Designing a nanobody against a DUF6968 family protein

The target is a DUF6968 family protein from Sorangium.

Target sequence: MSEEYTPIAVRRYSVEGQPEREIVLKIGQPFQVSPPGVDWACPVVLEGLGDGHSKCVYGIDGVQAIQLAIQYARIQLEASGLPLLWMSEEPGDLGLPRAIESTVGLWFQRELEKIVEKEQRRMHEIVIELGKVRERRRGSTGP

Starting nanobody, numbered sequentially along its chain: EVQLVESGGGVVQPGGSLRLSCVASRIDYDIPMMAWYRQTPGNQRDWLATIVINNGKMYADSVKGRFTVSRDNAKNTVYLQMNSLRPEDTALYYCRDDDDDYWGQGTLVTVSS

Here is the predicted structure of the unmutated complex.
Amino acid sequence: MSEEYTPIAVRRYSVEGQPEREIVLKIGQPFQVSPPGVDWACPVVLEGLGDGHSKCVYGIDGVQAIQLAIQYARIQLEASGLPLLWMSEEPGDLGLPRAIESTVGLWFQRELEKIVEKEQRRMHEIVIELGKVRERRRGSTGP
Amino acid sequence: EVQLVESGGGVVQPGGSLRLSCVASRIDYDIPMMAWYRQTPGNQRDWLATIVINNGKMYADSVKGRFTVSRDNAKNTVYLQMNSLRPEDTALYYCRDDDDDYWGQGTLVTVSS
């Protein structure tokens, strides 16, 4: 038996409250569509969501096609309304990145990244300060 | 506008085989991504297999190893070879142009003893 073509990447989700139900994200190998000005297509399938959740996603090269296929998958999984579980017990943590694209160029994208990094540091500092308040309350009765 | 016509469905005993065909009636282009689905009463359509123009293939876990998808681009035809059929494979089988969201009318497969 010849080996079937397998997807290049697979992710499995369970559905909170439906332990036998599984949604499977499958990403196929990108392929070139037609010359000249050939776009690349990345097949993406969301097994278990029914019809309408399988397509080729197009990009200028294979890398972009994969990136956009992942974005498509995230959008479809979120739109399903299902309480999907991957690694945490909190439904909705899909483990897929959310791309924040800038239409005005690299400078603006860099500024957005700085904002994100700044807020991440602020949240880290809040966690540290909450730990210090807890330690002072424990130590207020003396050594 | 493409039209898809499935054929090859019928009644078969458990352990048997069937080969389904899907013919695209508008033949002036190659369809990049074709897929097979099936539907049982009261349920949504389940994806089974995909074949892309470069002969890449993907299968649902439930049919991997038993079903094989193939295509003949000269005939604008996609095939689903179904082996080791089980009663739970009884369903209406559809082909779909996943890229443009066109469906055939379906062909019925019944697996019963």

All structures and binding outcomes here are computed predictions rather than measurements.

Variant 1. Problem: Binder G56, in CDR2, only grazes target Y5. Tell me if G56Q compromises predicted binding. Solution: It doesn't; it strengthens it in the model, and this variant becomes the working design. The glutamine rests against target Q29 and hydrogen-bonds to its backbone, while binder M33 gains contact with target S54. Glycine has no side chain to offer this loop, so the reach and polar tip of glutamine probably explain the gain.

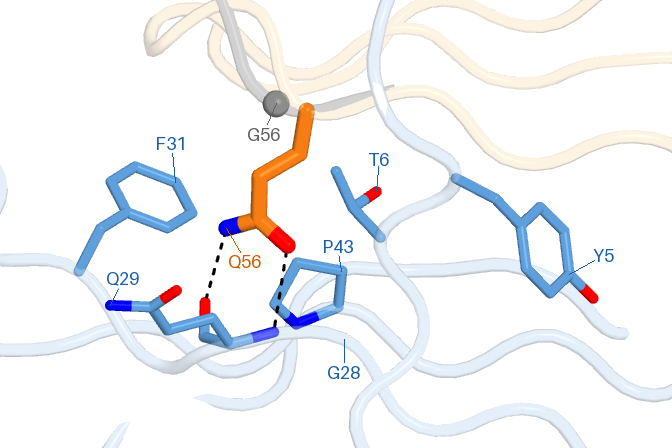
G56Q near target Y5, Q29 and F31, with the old side chain gray, the new one orange and target residues blue. The close-ups each come from a single predicted structure, whose polar contacts are dashed; the description keeps to bonds found in a majority of the models.

Variant 2. Problem: Binder Y29 has no steady contact, and Y59 hydrogen-bonds through its backbone to target K26. In CDR3, R96 meets target G52 and bonds to the S54 backbone, while D99 bonds to target Y58. Do Y29T, Y59F, R96I and D99L together strengthen predicted binding? Solution: No, it stays about the same, and the working design stands. F59 keeps the backbone bond and adds target Y5, but T29, I96 and L99 hold no steady contacts. Binder D98 shifts from target S54 to Y58, perhaps covering for the missing D99.

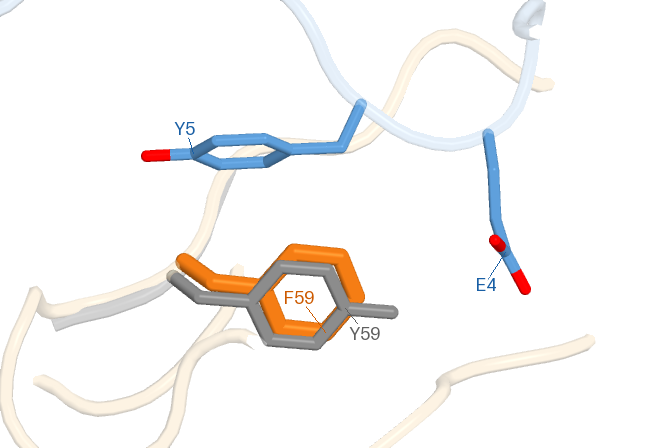
Y59F beside target E4 and Y5.

Variant 3. Problem: In the binder's CDR2, V52 lies against target F31 and P43, I53 touches F31, K57 brushes E3 and T6, and Y59 bonds to K26. What's the predicted verdict on V52P, I53V, K57Y and Y59W together? Solution: Unfavorable, with much weaker binding predicted, so the set is dropped. No reliable bound arrangement emerges. Proline could distort the loop, or the larger rings could crowd it, but no substitution can be singled out.

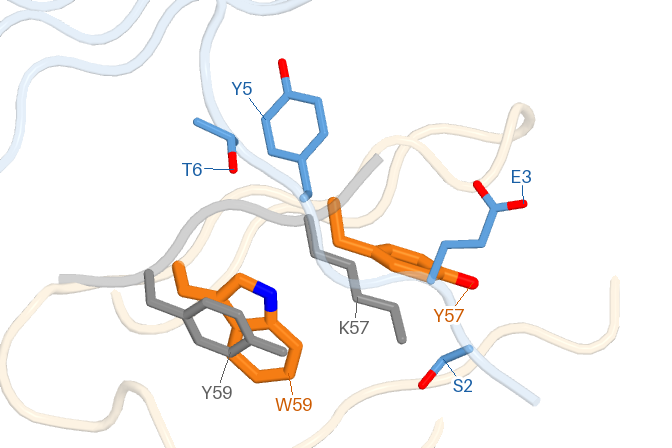
K57Y and Y59W with target E3, Y5 and T6.

Variant 4. Problem: Binder M58, in CDR2, sits against target P7 and V45. Is M58F expected to increase affinity? Solution: No; little change is expected, and methionine stays for now. The ring keeps those partners and adds target K26, G28 and P43, while binder D99 gains a bond to the target C56 backbone. However, binder W47 and D61 lose their contacts with target K26, and R96 loses its bond to S54. The patch seems to accept an aromatic ring, with losses elsewhere offsetting the wider contact.

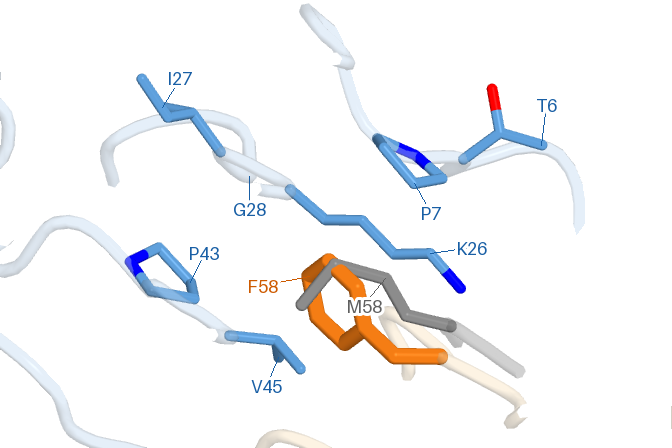
M58F among target P7, K26, G28, P43 and V45.

Variant 5. Problem: Binder D99 leans on target Y58 and hydrogen-bonds to it. Would swapping the working design for the D99F variant improve predicted binding? Solution: No, it is a setback, and aspartate stays. Phenylalanine touches target V33, C56 and Y58 but cannot make the side-chain hydrogen bond. Binder Y37 gains a bond to the target S54 backbone, and W103 leaves target D51. Since the set containing D99L was tolerated, the ring's bulk may matter as well as the lost bond.

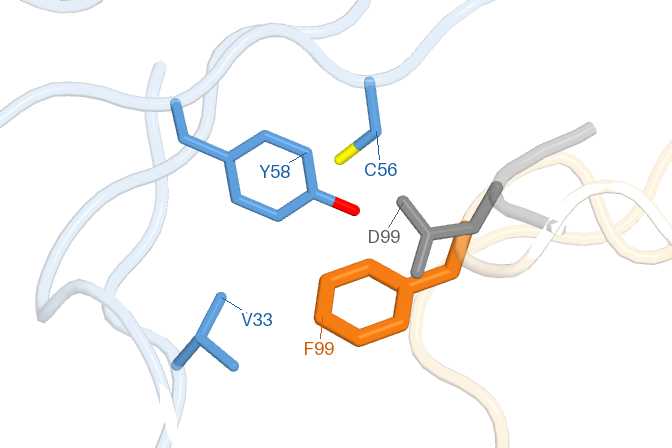
D99F beside target V33, C56 and Y58.

Variant 6. Problem: Binder V52 nestles against target F31 and P43. Would the V52M variant be predicted to bind weaker than the working design, or stronger? Solution: Probably neither; they are roughly equal, and valine is kept. Methionine touches the same residues. This nonpolar patch apparently accepts either side chain, and the extra length finds no new partner.

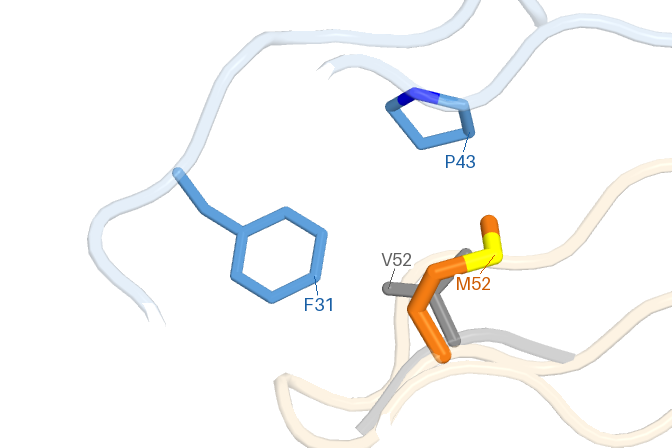
V52M with target F31 and P43.

Variant 7. Problem: Binder Q56 lies along target Q29 and bonds to its backbone. Tell me if Q56F compromises predicted binding. Solution: Yes, severely, so glutamine remains. The model cannot place this variant on the target with confidence. Even glycine allows a complex without that bond, so the likelier trouble is a rigid, bulky ring that fits poorly against the target's loop.

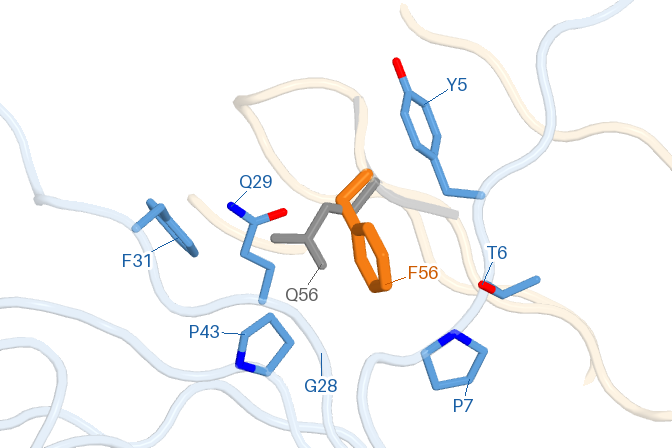
Q56F near target Y5, T6, Q29 and F31.

Variant 8. Problem: Binder N54, in CDR2, touches target F31. Does N54Y strengthen predicted binding? Solution: No, it gets weaker, and the substitution is discarded. Tyrosine still meets F31 but gains no other partner, and binder M33 loses contact with target S54. Pairing aromatic rings can be favorable, but here the larger residue may nudge the binder out of place.

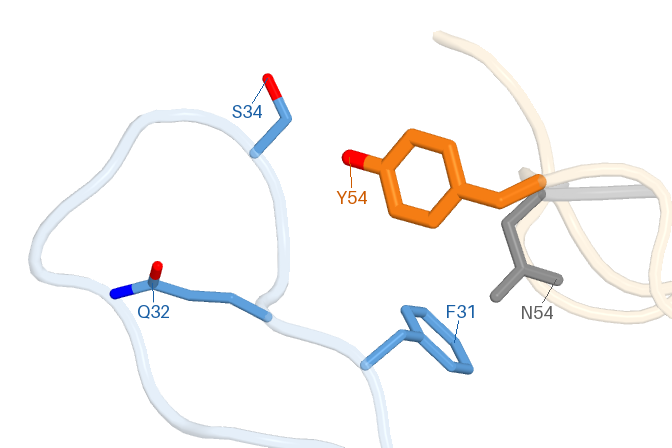
N54Y beside target F31, Q32 and S34.

Variant 9. Problem: Binder D98, in CDR3, sits against target S54 and hydrogen-bonds to it. What's the predicted verdict on D98Q? Solution: Unfavorable, with far weaker binding predicted, so aspartate is retained. No dependable complex is found. Glutamine can also form hydrogen bonds, but it is longer and neutral, which suggests that short reach or negative charge matters here, near target K55.

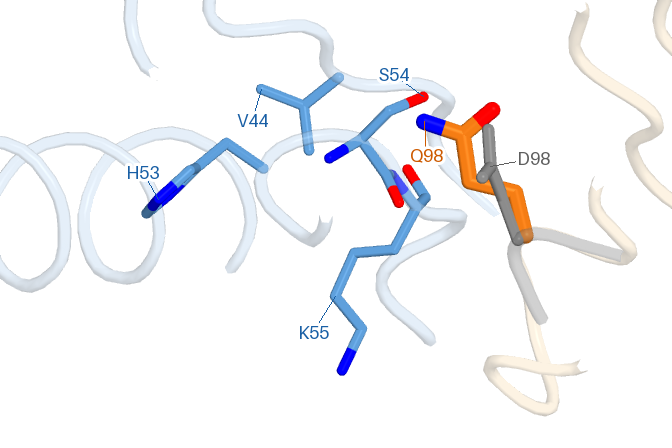
D98Q laid onto the earlier design's pose, with target H53, S54 and K55.

Variant 10. Problem: Binder D98 again starts with its bond to target S54. Is D98L expected to increase affinity? Solution: No; a large decrease is expected, and the working design is unchanged. This variant also lacks a trustworthy binding position. Leucine is branched like aspartate but nonpolar. Taken with D98Q, this suggests that neither similar shape nor polarity alone replaces the small carboxylate.

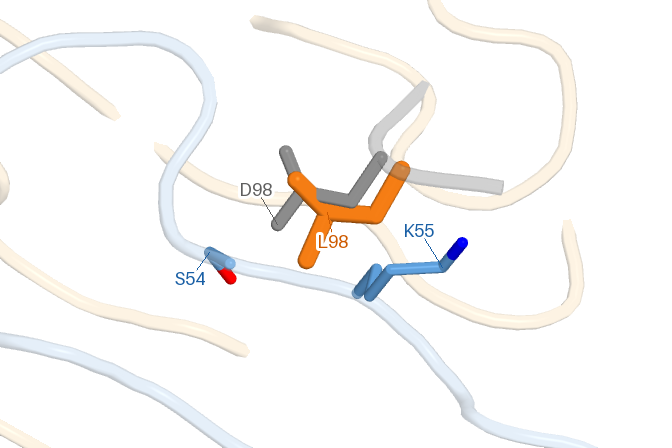
D98L laid onto the earlier design's pose, with target S54 and K55.

Variant 11. Problem: Binder M33, in CDR1, contacts target P43, S54, K55 and C56. Binder Q56, Y59 and D99 bond to target Q29, K26 and Y58, respectively. Would adopting M33Y, Q56S, Y59K and D99M together improve predicted binding? Solution: No, it is a large setback, and none is kept. The model settles on no convincing complex. Tyrosine may crowd the target's strand, and serine may fall short of Q29, but these effects cannot be separated from the other changes.

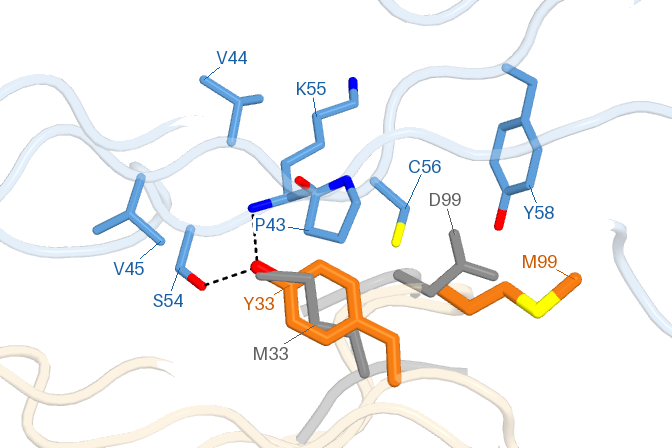
M33Y and D99M with target P43, S54, K55, C56 and Y58.

Variant 12. Problem: Binder N55, in CDR2, makes only glancing contact with target E3. Would the N55G variant be predicted to bind weaker than the working design, or stronger? Solution: Stronger, most likely, and it becomes the working design. Glycine merely skims target E3 and E4, while binder D61 and D98 lose hydrogen bonds to target E47 and S54, respectively. The contacts don't explain the gain. Glycine may let the CDR2 turn adopt a more comfortable shape.

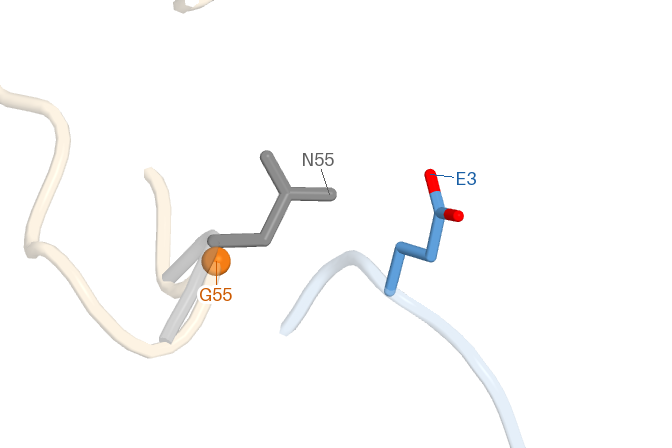
N55G near target E3.

Variant 13. Problem: Binder P32 lightly touches target F31, C56 and Y58, and M33 now contacts P43, K55 and C56. Binder K57 meets target E4 and pairs backbones with Y5, while M58 rests on P7 and V45. Tell me if P32I, M33L, K57R and M58F together compromise predicted binding. Solution: They don't; they strengthen it in the model, and all are carried forward. I32 remains peripheral, and L33 lies along target S54, K55 and C56. R57 forms a salt bridge with target E4 and a backbone bond to T6, while F58 covers T6, P7, G28, P43 and V45. Binder W47 leaves target K26 for D51, G52 and H53, as Q44 loses target G50 and R45 loses its salt bridge to D51. Charge pairing and broader packing plausibly help, but the credit belongs to the set, especially as M58F alone made little difference earlier.

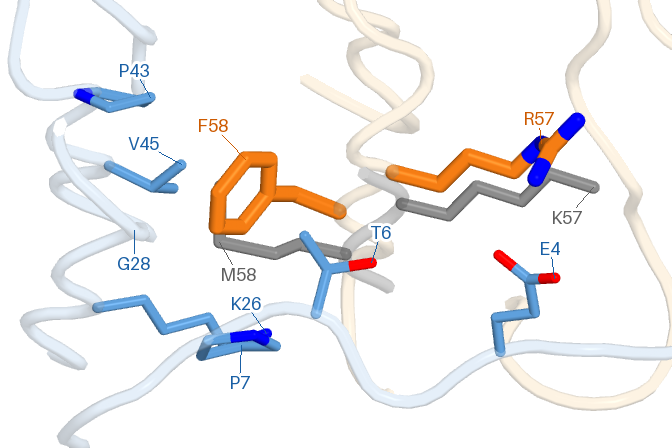
M58F and K57R with target E4, T6, P7, P43 and V45.

Variant 14. Problem: Binder Q56 now touches target T6 as well as Q29, whose backbone it still bonds to. Does Q56D strengthen predicted binding? Solution: No, it gets much weaker, so glutamine stays. Aspartate touches only target Y5, and binder W47 loses its backbone bond to target D51. The shorter side chain probably cannot reach Q29, and its charge may be unwelcome near the target's acidic N-terminal stretch.

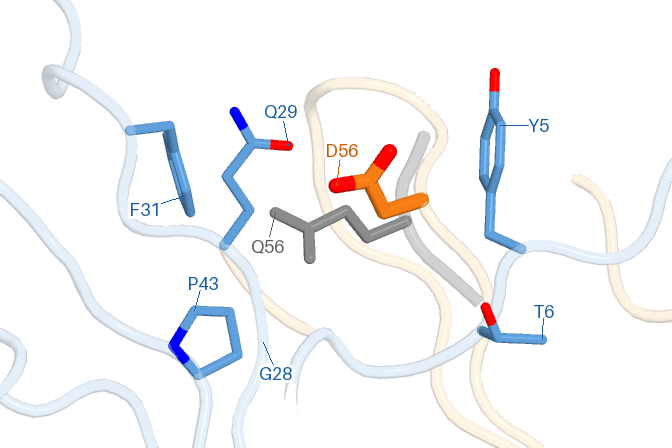
Q56D near target Y5, T6 and Q29.

Variant 15. Problem: Binder L33 lines target S54, K55 and C56, N54 touches F31, Y59 bonds to K26, and D99 bonds to Y58 and the C56 backbone. What's the predicted verdict on L33Y, N54K, Y59W and D99M together? Solution: Unfavorable, with far weaker binding predicted, and the working design stands. No credible docking results. Y33, W59 and M99 each appeared in an earlier set that fared as poorly, but none is tested alone, so the cause remains uncertain.

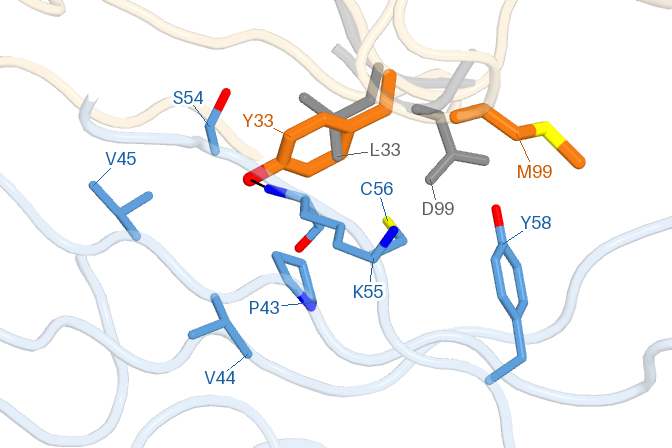
L33Y and D99M with target P43, S54, K55, C56 and Y58.

The best design overall is variant 13, which carries P32I, M33L, N55G, G56Q, K57R and M58F. It is predicted to bind far better than the starting nanobody, with moderate confidence in its modelled interface.

Final sequence: EVQLVESGGGVVQPGGSLRLSCVASRIDYDIILMAWYRQTPGNQRDWLATIVINGQRFYADSVKGRFTVSRDNAKNTVYLQMNSLRPEDTALYYCRDDDDDYWGQGTLVTVSS

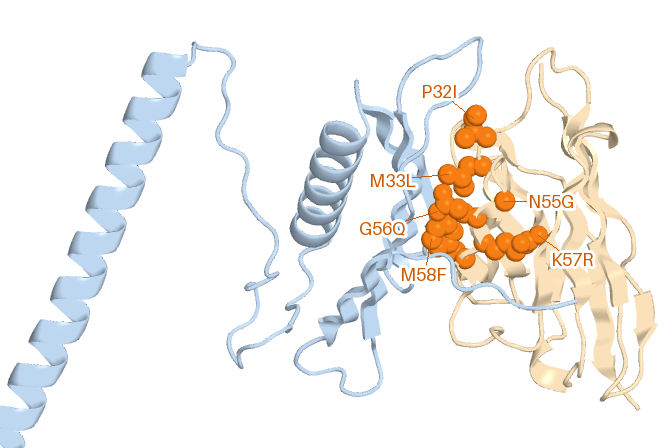
The final complex, with the target pale blue, the binder pale orange and side chains that differ from the start as orange spheres.

The predictions favor a binder whose CDR2 carries much of the interface. Position 56 prefers glutamine, long and neutral, reaching the target Q29 backbone, and position 55 does better as glycine than asparagine. Binder positions 52 to 54 cover target F31, with valine or methionine serving at 52. Arginine at 57 facing target E4, phenylalanine at 58 over P7, P43 and V45, and leucine at 33 along S54 to C56 are favored as part of a group.

In CDR3, the predictions favor aspartate at 98 against target S54 and, less strictly, at 99 against Y58. Binder W47, on target V45 and E47, and D61, paired with target R12 and K26, also contribute contacts, though neither is varied. The models argue against phenylalanine or aspartate at 56, glutamine or leucine at 98, tyrosine at 54 and phenylalanine at 99. On this target, touching more residues does not by itself improve predicted binding, and side chains of suitable length and polarity seem to count for more.